Mutating a minibinder against a Sulfolobales nicotinamide-nucleotide adenylyltransferase

The starting design was a 64-residue minibinder that laid a strand alongside one of the target's, with a loop, a second strand and a helix adding contacts around it. The target was nicotinamide-nucleotide adenylyltransferase 1 from Sulfolobales.

Target sequence: MRALFPGRFQPFHLGHLQVVKWLLDRYEELIIMIGSGQESHSPYNPFTAGERLVMVKESLAETGIDLRKVVIFPVMESFTSKNWIRIVEMYSPHFDVIISGNPLVYTVAKEAGYMVERVPMFNRDIYNATRIRKLIMENDLKWMECVPKSVSQFIRDIKGDERIRDVTKNDYTED

Starting binder: MSARDMAIPGFVAIEHDGVVYEVWYVIDKDGEITVSVEAADGETPVSDEVRAEAIEYVRRLWRR

The two are predicted to dock like this:
């Protein structure tokens, strides 16, 4: 069976990696679908789809996951759109089950007749993308403990931490 | 919606003769597939046969 795991991955973090490992113990193949692929250089979506693709791939490779079991690609839509399931059907390879912790995704996918499985809660208080972006914005190096080593290295290599600070600051609103 | 206007990039991996190859692909608006292929070992040369196999793998995955 092949599972579909959608997410924004802004950035890909250790909670996501834990979910991927859990899924590959249960399913033969995994599609990792990167949502909002058109978005970048904004506070909510600082990284491009291509940058997020690299983050995911490099994290799985460094972990020793068999990449032959995985397909990674972006789609140009929001997972909160009422039409996201039609976009998924158009662009995704075949899948048997949709994996999500997002209640809207469940509801839309179940109404369309898909099998849906809820994501297990893996330390979501510690590993969540909003918290990680906030730590980066505050220049709090604890963010590096929340992501795979390859992701922290990649973010630094592209100066992504500086980008997050720049896109979330108003350069001229300081007292 | 007008999703046929957009190229679809992605990543897969394949095996050929015991070597794993990393495949970065693009499917264009006309359904044409291009690939950039590297051996995961960083040493094995990538033959034209492996590139063709990578394209065919992506095509079958997307039901072409």
């Amino acid at each position: 069976m092949r599972a579909l795991f959608p997410g924004r991955f802004q950035p890909f973090h250790l909670g996501h990696l834990q979910v991927v490992k859990w899924l590959l113990d249960r399913y033969e193949e995994l599609i990792i679908m990167i949502g909002s692929g058109q978005e970048s250089h904004s506070p909510y979506n600082p990284f491009t789809a291509g940058e997020r693709l690299v983050m995911v791939k490099e994290s799985l490779a460094e972990t020793g996951i068999d990449l032959r079991k995985v397909v990674i690609f972006p789609v140009m839509e929001s997972f909160t759109s009422k039409n996201w399931i039609r976009i998924v059907e158009m662009y995704s390879p075949h899948f048997d089950v949709i994996i999500s912790g997002n209640p809207l995704v469940y509801t839309v996918a179940k109404e369309a007749g898909y099998m849906v499985e809820r994501v297990p809660m893996f330390n979501r208080d510690i590993y969540n993308a909003t918290r990680i972006r906030k730590l980066i914005m505050e220049n709090d190096l604890k963010w590096m403990e929340c992501v795979p080593k390859s992701v922290s290295q990649f973010i630094r290599d592209i100066k992504g931490d500086e980008r997050i600070r720049d896109v979330t600051k108003n350069d001229y609103t300081e007292d | 919606m007008s999703a046929r206007d957009m190229a679809i990039p992605g990543f897969v991996a394949i095996e050929h003769d015991g070597v794993v190859y990393e495949v970065w692909y693009v499917i264009d608006k006309d359904g044409e597939i291009t690939v950039s292929v590297e051996a995961a070992d960083g040493e094995t040369p990538v033959s034209d046969e492996v590139r063709a196999e990578a394209i065919e793998y992506v095509r079958r995955l997307w039901r072409r």

On the binder's first strand, F11 paired its backbone with target I72, while P9, V12 and A13 lay against target P74, V71 and L67/R68, respectively. The second strand placed E22 and W24 on the target helix carrying K57. The N-terminal loop reached target M76 and Y91, and the helix ended with L61 and W62 over target P93.

Nothing here was measured: the structures were computed, and each mutation's effect was judged from how a model rated the predicted interface. Every round was built on, and compared with, the best design up to that point, called the baseline. Mutations always refer to the binder.

Round 1. S2R/R4F/Y57K/R64M changed the binder at four sites. S2 and R64 had no stable contacts, R4 made a backbone hydrogen bond to target Y91, and Y57 grazed target R68. The mutant was predicted to bind more tightly and became the baseline. The binder's new K57 hydrogen-bonded to the backbone of target R68, and E15 settled against that arginine. Binder R2 and F4 only brushed target M90/S92 and Y91, M64 stayed free, and M6 and I8 lost some packing. The gain could not be assigned to any one mutation.

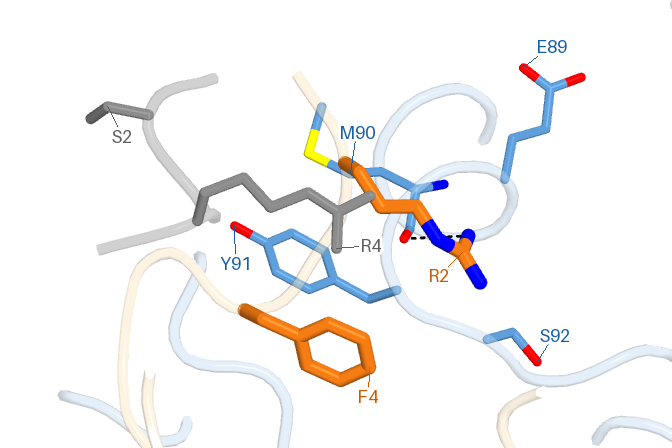
R4F and S2R near target E89, M90, Y91 and S92, with old side chains in gray, new ones in orange and target residues in blue. The close-ups each come from a single predicted structure, whose polar contacts are dashed; the text follows the consensus of the predictions, so the two can differ.

Round 2. M6Y replaced a loop methionine that by then only skimmed target M76. It outperformed the baseline in silico and was carried forward. The tyrosine packed on target M76 and Y91 and hydrogen-bonded to the M76 backbone. Binder D5 gained a backbone hydrogen bond to target Y91, and I8 packed on target F73 and Y91. A rigid ring with a polar tip probably anchored the loop and steadied its neighbours.

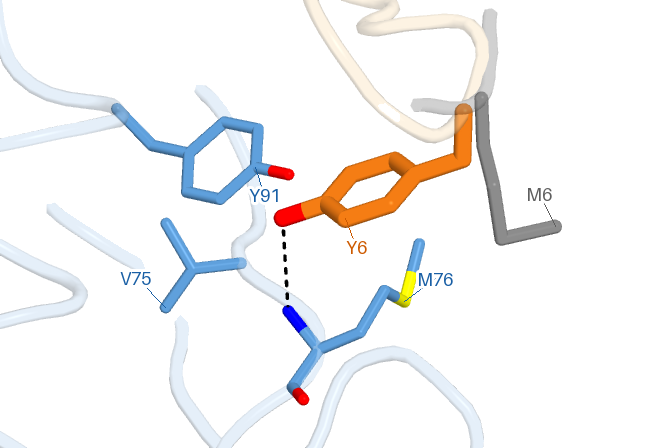
M6Y beside target V75, M76 and Y91.

Round 3. W62M swapped out a tryptophan spread across target F73, Y91, S92 and P93. Predicted binding was about the same, so W62 stayed. Methionine retained only the P93 contact, suggesting that much of the tryptophan's broad footprint was dispensable.

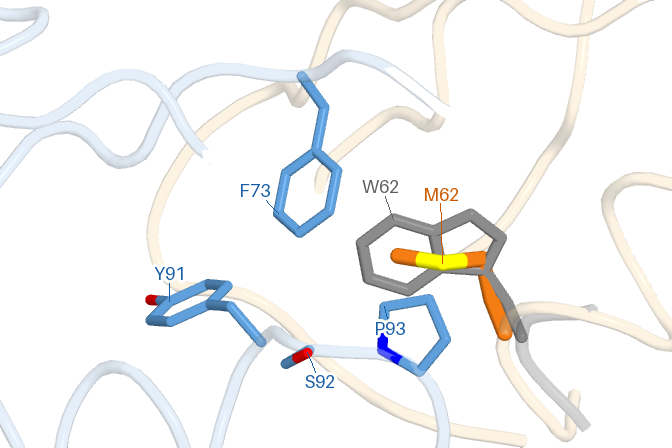
W62M with target F73, Y91, S92 and P93.

Round 4. F11L altered the strand residue that packed on target K57, L67 and I72. The result was a poorer predicted binder and was dropped. Leucine preserved the backbone pairing and the packing on target K57 and I72 but no longer reached L67. It probably filled this hydrophobic patch less completely than the ring had.

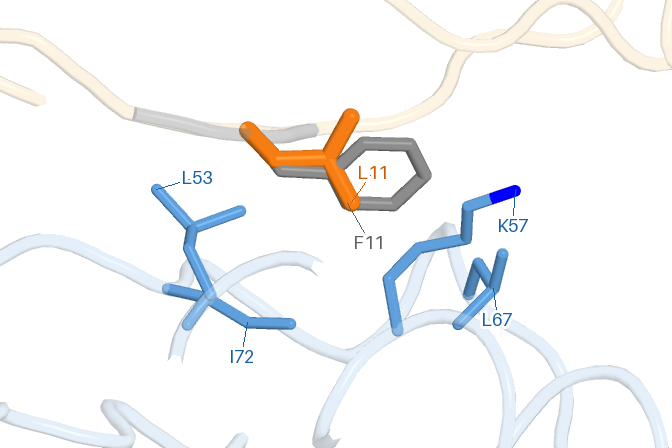
F11L among target L53, K57, L67 and I72.

Round 5. L61Q put an amide where leucine had rested on target V71 and P93. This version was predicted to bind more weakly, leaving the baseline unchanged. Glutamine held on to V71 and hydrogen-bonded to target R2, but lost P93, while binder D5, I8 and W62 lost contacts with target Y91. The new hydrogen bond apparently did not make up for leucine's nonpolar fit.

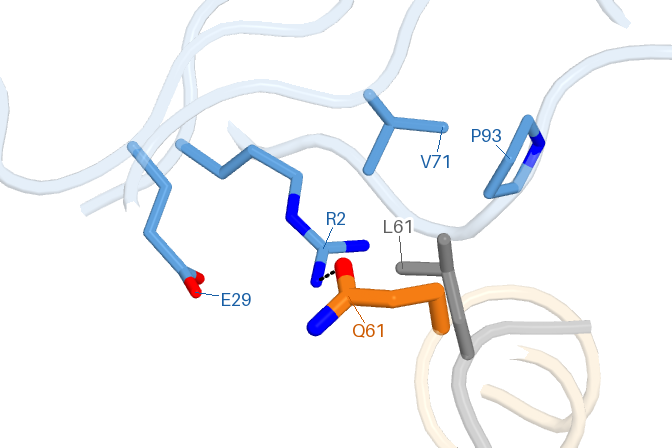
L61Q with target R2, E29, V71 and P93.

Round 6. L61R placed a long, charged side chain at the same site on target V71 and P93. It underperformed badly in silico and was discarded. Arginine formed a salt bridge with target E29 and a hydrogen bond to the backbone of target R68, but it also came close to the positive charge of target R2. The P93 packing and the same Y91 contacts disappeared. Poor fit, perhaps compounded by repulsion, seemed to outweigh the added polar bonds.

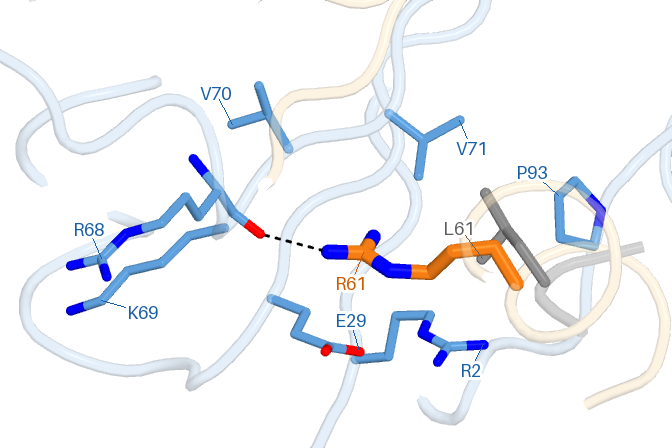
L61R with target R2, E29, R68, V71 and P93.

Round 7. Y21F removed the hydroxyl from a second-strand residue with no lasting target contact. The design was predicted to bind about as well as before and was not adopted. Phenylalanine also stayed clear of the target, consistent with a position outside the interface.

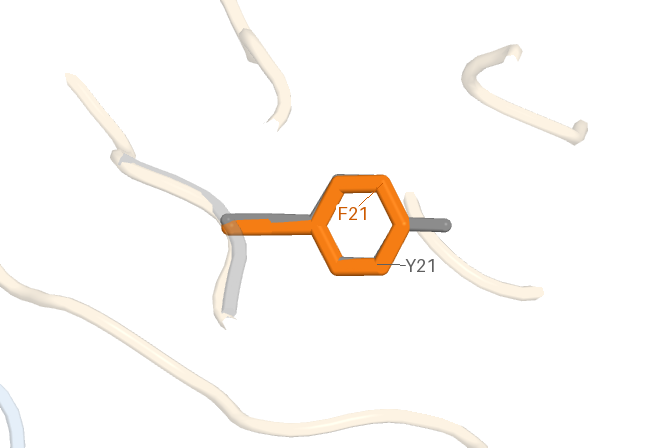
Y21F, with no target residue near enough to be drawn.

Round 8. F4L/Y6F/E22N/L61F touched several parts of the interface. In the baseline, F4 packed on target Y91, Y6 held target M76 and Y91, E22 formed a salt bridge with target K57, and L61 covered target V71 and P93. The combination was predicted to bind far worse and was set aside. L4 lost contact, F6 kept only its packing on target M76, and N22 gave up the salt bridge. F61 extended to target R2 and I31, while binder D5 and I8 lost their holds. This round alone could not apportion the damage.

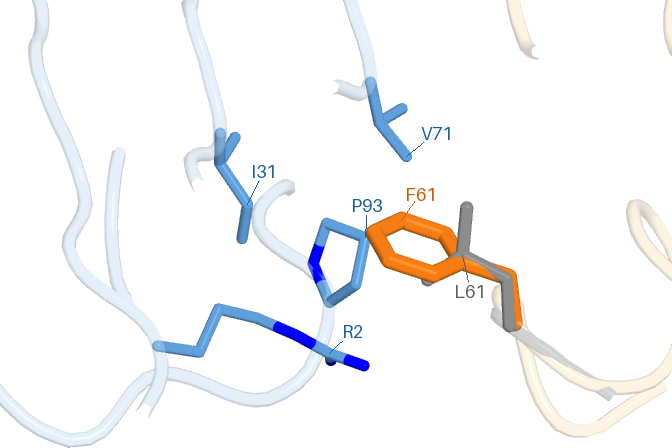
L61F, one of this round's mutations, with target R2, I31, V71 and P93.

Round 9. W62G removed the side chain lying over target F73, Y91, S92 and P93. The mutant was predicted to bind more weakly, and tryptophan was retained. Glycine made no stable contact. Since methionine had been tolerated, the position probably needed some packing near target P93, although glycine may also have loosened the end of the helix.

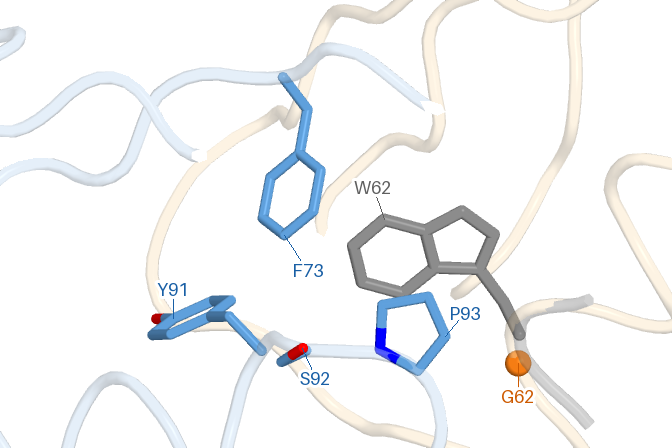
W62G with target F73, Y91, S92 and P93.

Round 10. A13W enlarged a first-strand alanine tucked against target L67 and R68. It made a much poorer predicted binder and was rejected. Tryptophan contacted target K57, L67, V70 and I72, overlapping the patch used by binder F11, which lost L67 and shifted toward target L53. Binder E22 ended up near the like charge of target E58, and I8 lost target F73. The bulky ring most likely crowded an already occupied site.

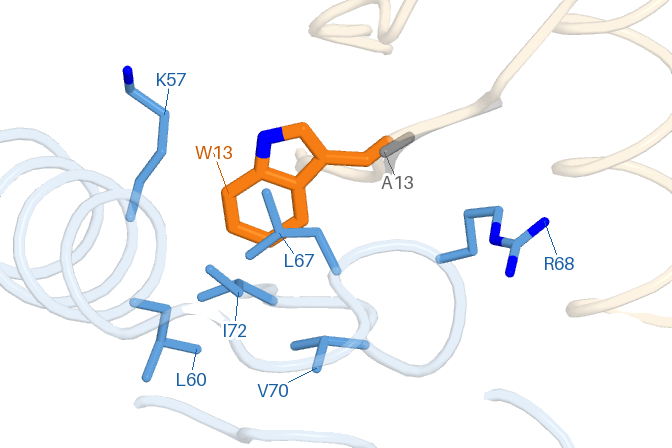
A13W among target K57, L67, R68, V70 and I72.

Round 11. Y6L exchanged the tyrosine that packed on target M76 and Y91 and bonded to the M76 backbone. Leucine underperformed in silico, so tyrosine remained. L6 found no stable contact, and the D5 and I8 contacts gained in round 2 vanished. Together with the original methionine, this suggested that hydrophobicity alone was not enough to anchor the loop.

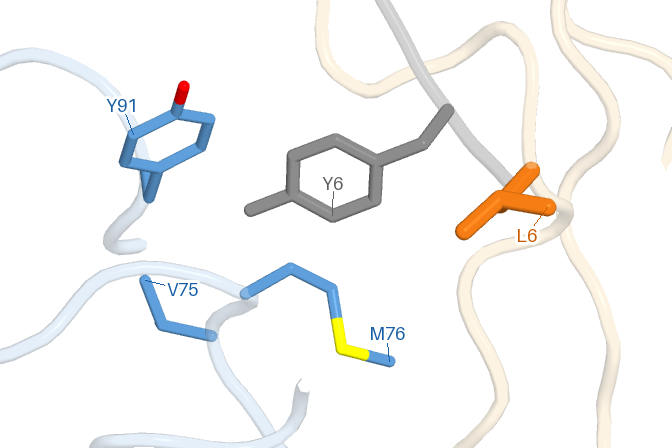
Y6L beside target V75, M76 and Y91.

Round 12. L61F, now on its own, replaced the leucine on target V71 and P93. It was predicted to bind much more weakly and was not kept. Phenylalanine touched both residues and added target R2 and I31, yet binder D5 and I8 lost target Y91, as they had with glutamine and arginine. The ring may have altered how the whole binder sat. This mutation alone could have accounted for a drop like that in round 8.

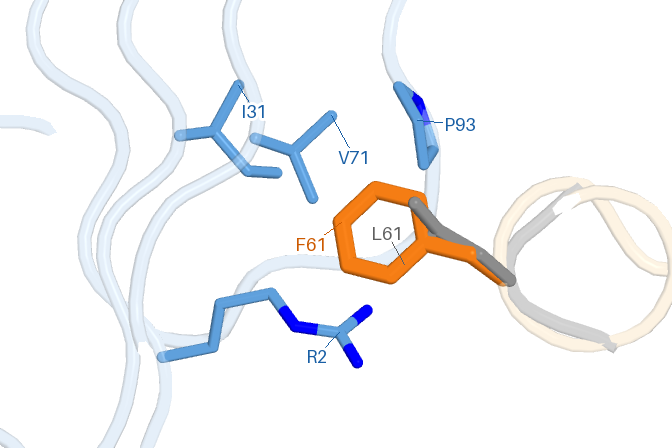
L61F with target R2, I31, V71 and P93.

Round 13. E15D shortened the acid that packed against target R68 and formed a salt bridge with it. Predicted binding was essentially unchanged, and E15 stayed. Aspartate kept the salt bridge without the packing, so glutamate's extra length seemed to matter little.

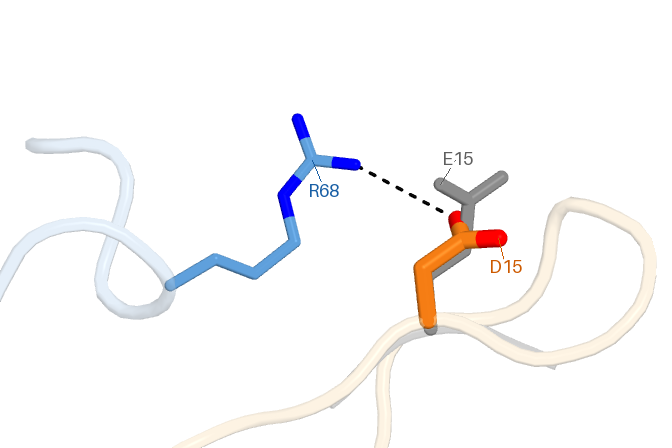
E15D facing target R68.

Round 14. W62Y put a smaller aromatic at the position covering target F73, Y91, S92 and P93. It performed on a par with the baseline in silico and did not replace it. Tyrosine packed on target S92 and P93. Binder L61 traded its P93 packing for a backbone hydrogen bond with target H94, and I8 lost target F73. As with methionine, a sizeable side chain reaching P93 appeared sufficient.

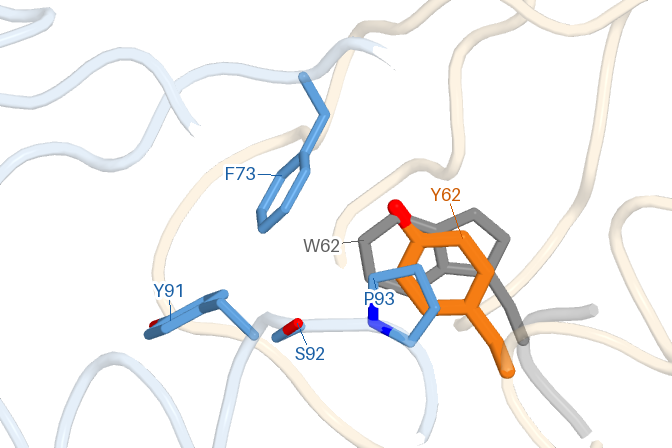
W62Y with target F73, Y91, S92 and P93.

Round 15. W24D substituted an acid for the second-strand tryptophan lying on target L53, V54 and K57. The design was predicted to bind far worse and was abandoned. Aspartate made no lasting contact, even with the lysine nearby. Binder E22 lost its packing on that lysine, and D5 and I8 also lost contacts. A short, charged group was presumably unable to cover this largely nonpolar helix surface.

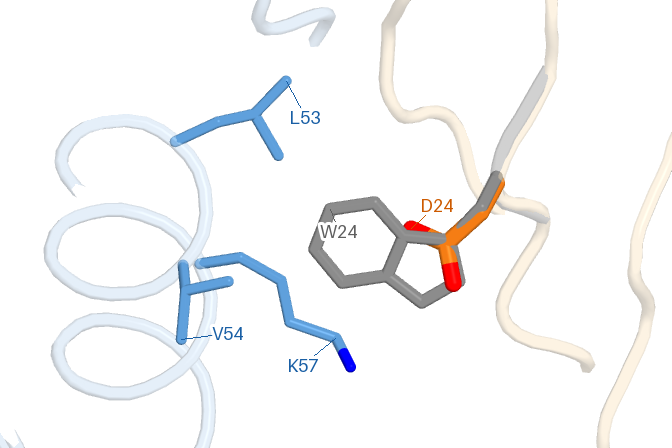
W24D with target L53, V54 and K57.

Round 16. F11H introduced a smaller, more polar ring where phenylalanine packed on target K57, L67 and I72. This was a poorer predicted binder, so F11 was kept. Histidine maintained the backbone pairing but lost the packing on target I72, and binder D5 lost its bond to target Y91. Leucine and histidine each missed a different part of the patch, suggesting that it favored a full-sized nonpolar ring.

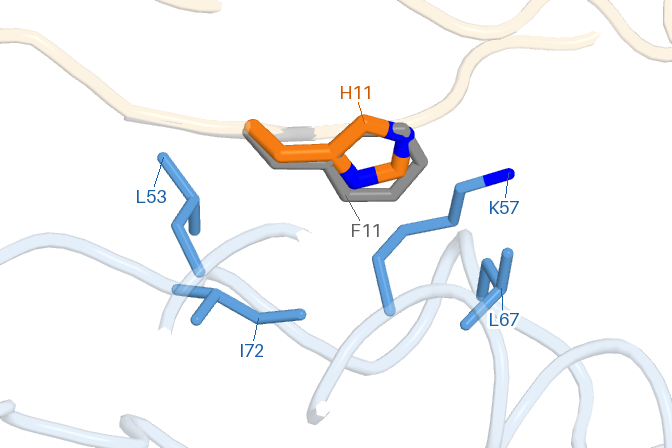
F11H among target L53, K57, L67 and I72.

Round 17. Y6R/W24D/K29R/R63S changed Y6, which held target M76 and Y91; W24, on target L53, V54 and K57; K29, which had no stable contact; and R63, which packed on target H94. The mutant underperformed by a wide margin in silico and was dropped. R6 retained only packing on target M76, D24 grazed target K57, and R29 and S63 stayed free. Binder D5 and I8 again lost their contacts. W24D alone had caused a large predicted loss, so the other mutations could not be judged.

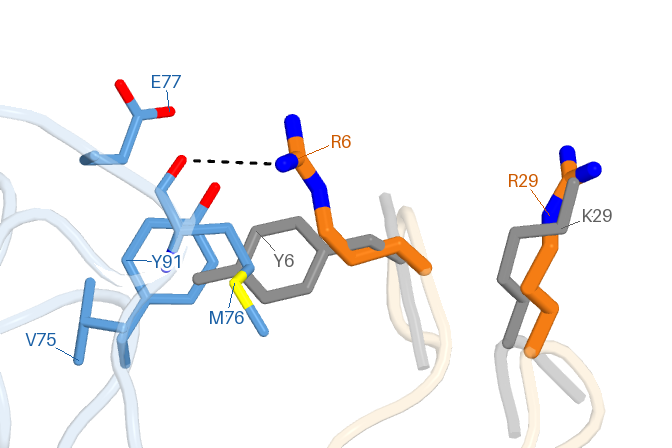
Y6R and K29R, with target V75, M76, E77 and Y91.

Round 18. Y25F took the hydroxyl off a second-strand tyrosine that lightly touched target V71, I72 and F73. It was predicted to bind better and became the baseline. Phenylalanine packed on target V71. Binder W62 also gained V71 and exchanged its packing on target Y91 for a hydrogen bond to that residue's backbone. Removing a polar group probably let the nonpolar side chains close in around the valine.

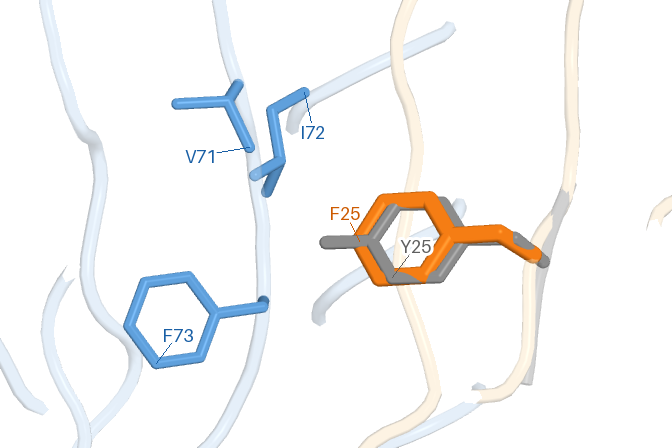
Y25F over target V71, I72 and F73.

Round 19. E22R/W24F/K57E/L61A reversed two charges and shrank two hydrophobic residues. E22 and W24 had contacted the target's K57 helix, the binder's own K57 had bonded to the backbone of target R68, and L61 had covered target V71 and P93. The design was predicted to bind more weakly and was not carried forward. R22 formed a salt bridge with target E58 but sat near target K57, and E57 approached target E29, so both met like charges. F24 lost target V54, A61 made only backbone bonds to target R2 and H94, and F25 lost target V71. Any of these changes could have contributed.

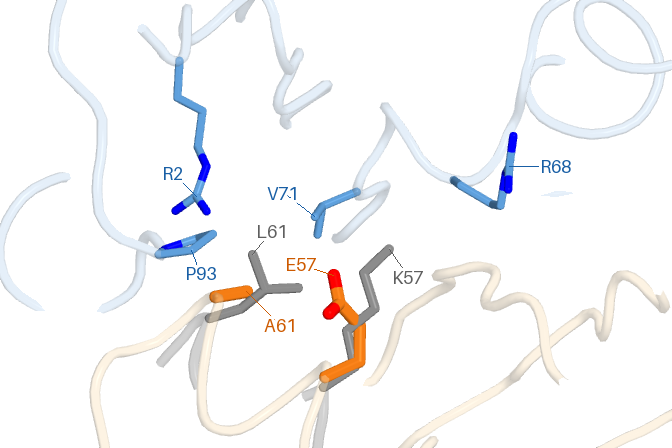
L61A and K57E with target R2, R68, V71 and P93.

The best design overall came from round 18 and carried S2R/R4F/M6Y/Y25F/Y57K/R64M. It was predicted to bind far more tightly than the starting design, and its interface was modelled with confidence.

Final binder: MRAFDYAIPGFVAIEHDGVVYEVWFVIDKDGEITVSVEAADGETPVSDEVRAEAIEKVRRLWRM

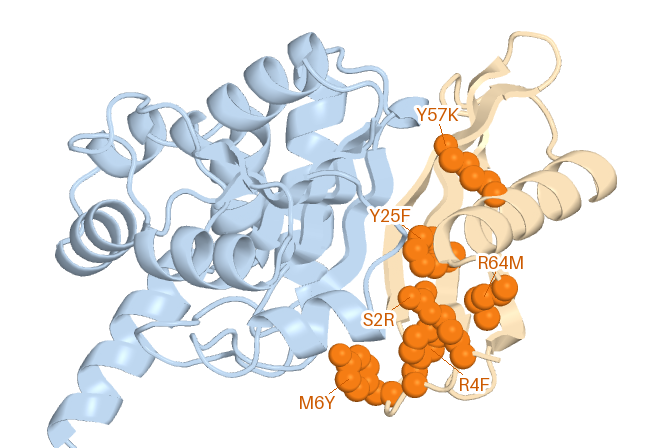
The final complex, with the target in pale blue, the binder in pale orange and side chains that differ from the start as orange spheres.

For this target, the predictions favored a strand paired with target I72 and flanked by well-fitted hydrophobic side chains. On the binder, that meant phenylalanine at 11 for target K57, L67 and I72, a small residue beside it at 13, and tryptophan at 24 across target L53, V54 and K57. Around target V71, they favored phenylalanine at 25 and leucine at 61, where every replacement tried alone fared worse. Tyrosine at 6 best tied the loop to target M76 and Y91. Binder position 62 was more forgiving, accepting tryptophan, tyrosine or methionine against target P93.

Either acid served at binder position 15 opposite target R68. Binder E22 and K57 supplied further polar contacts, though neither was tested alone. The predictions disfavored bulk at 13, polar or aromatic replacements at 61, an acid at 24 and glycine at 62. Extra contacts did not help when they came at the cost of the existing fit.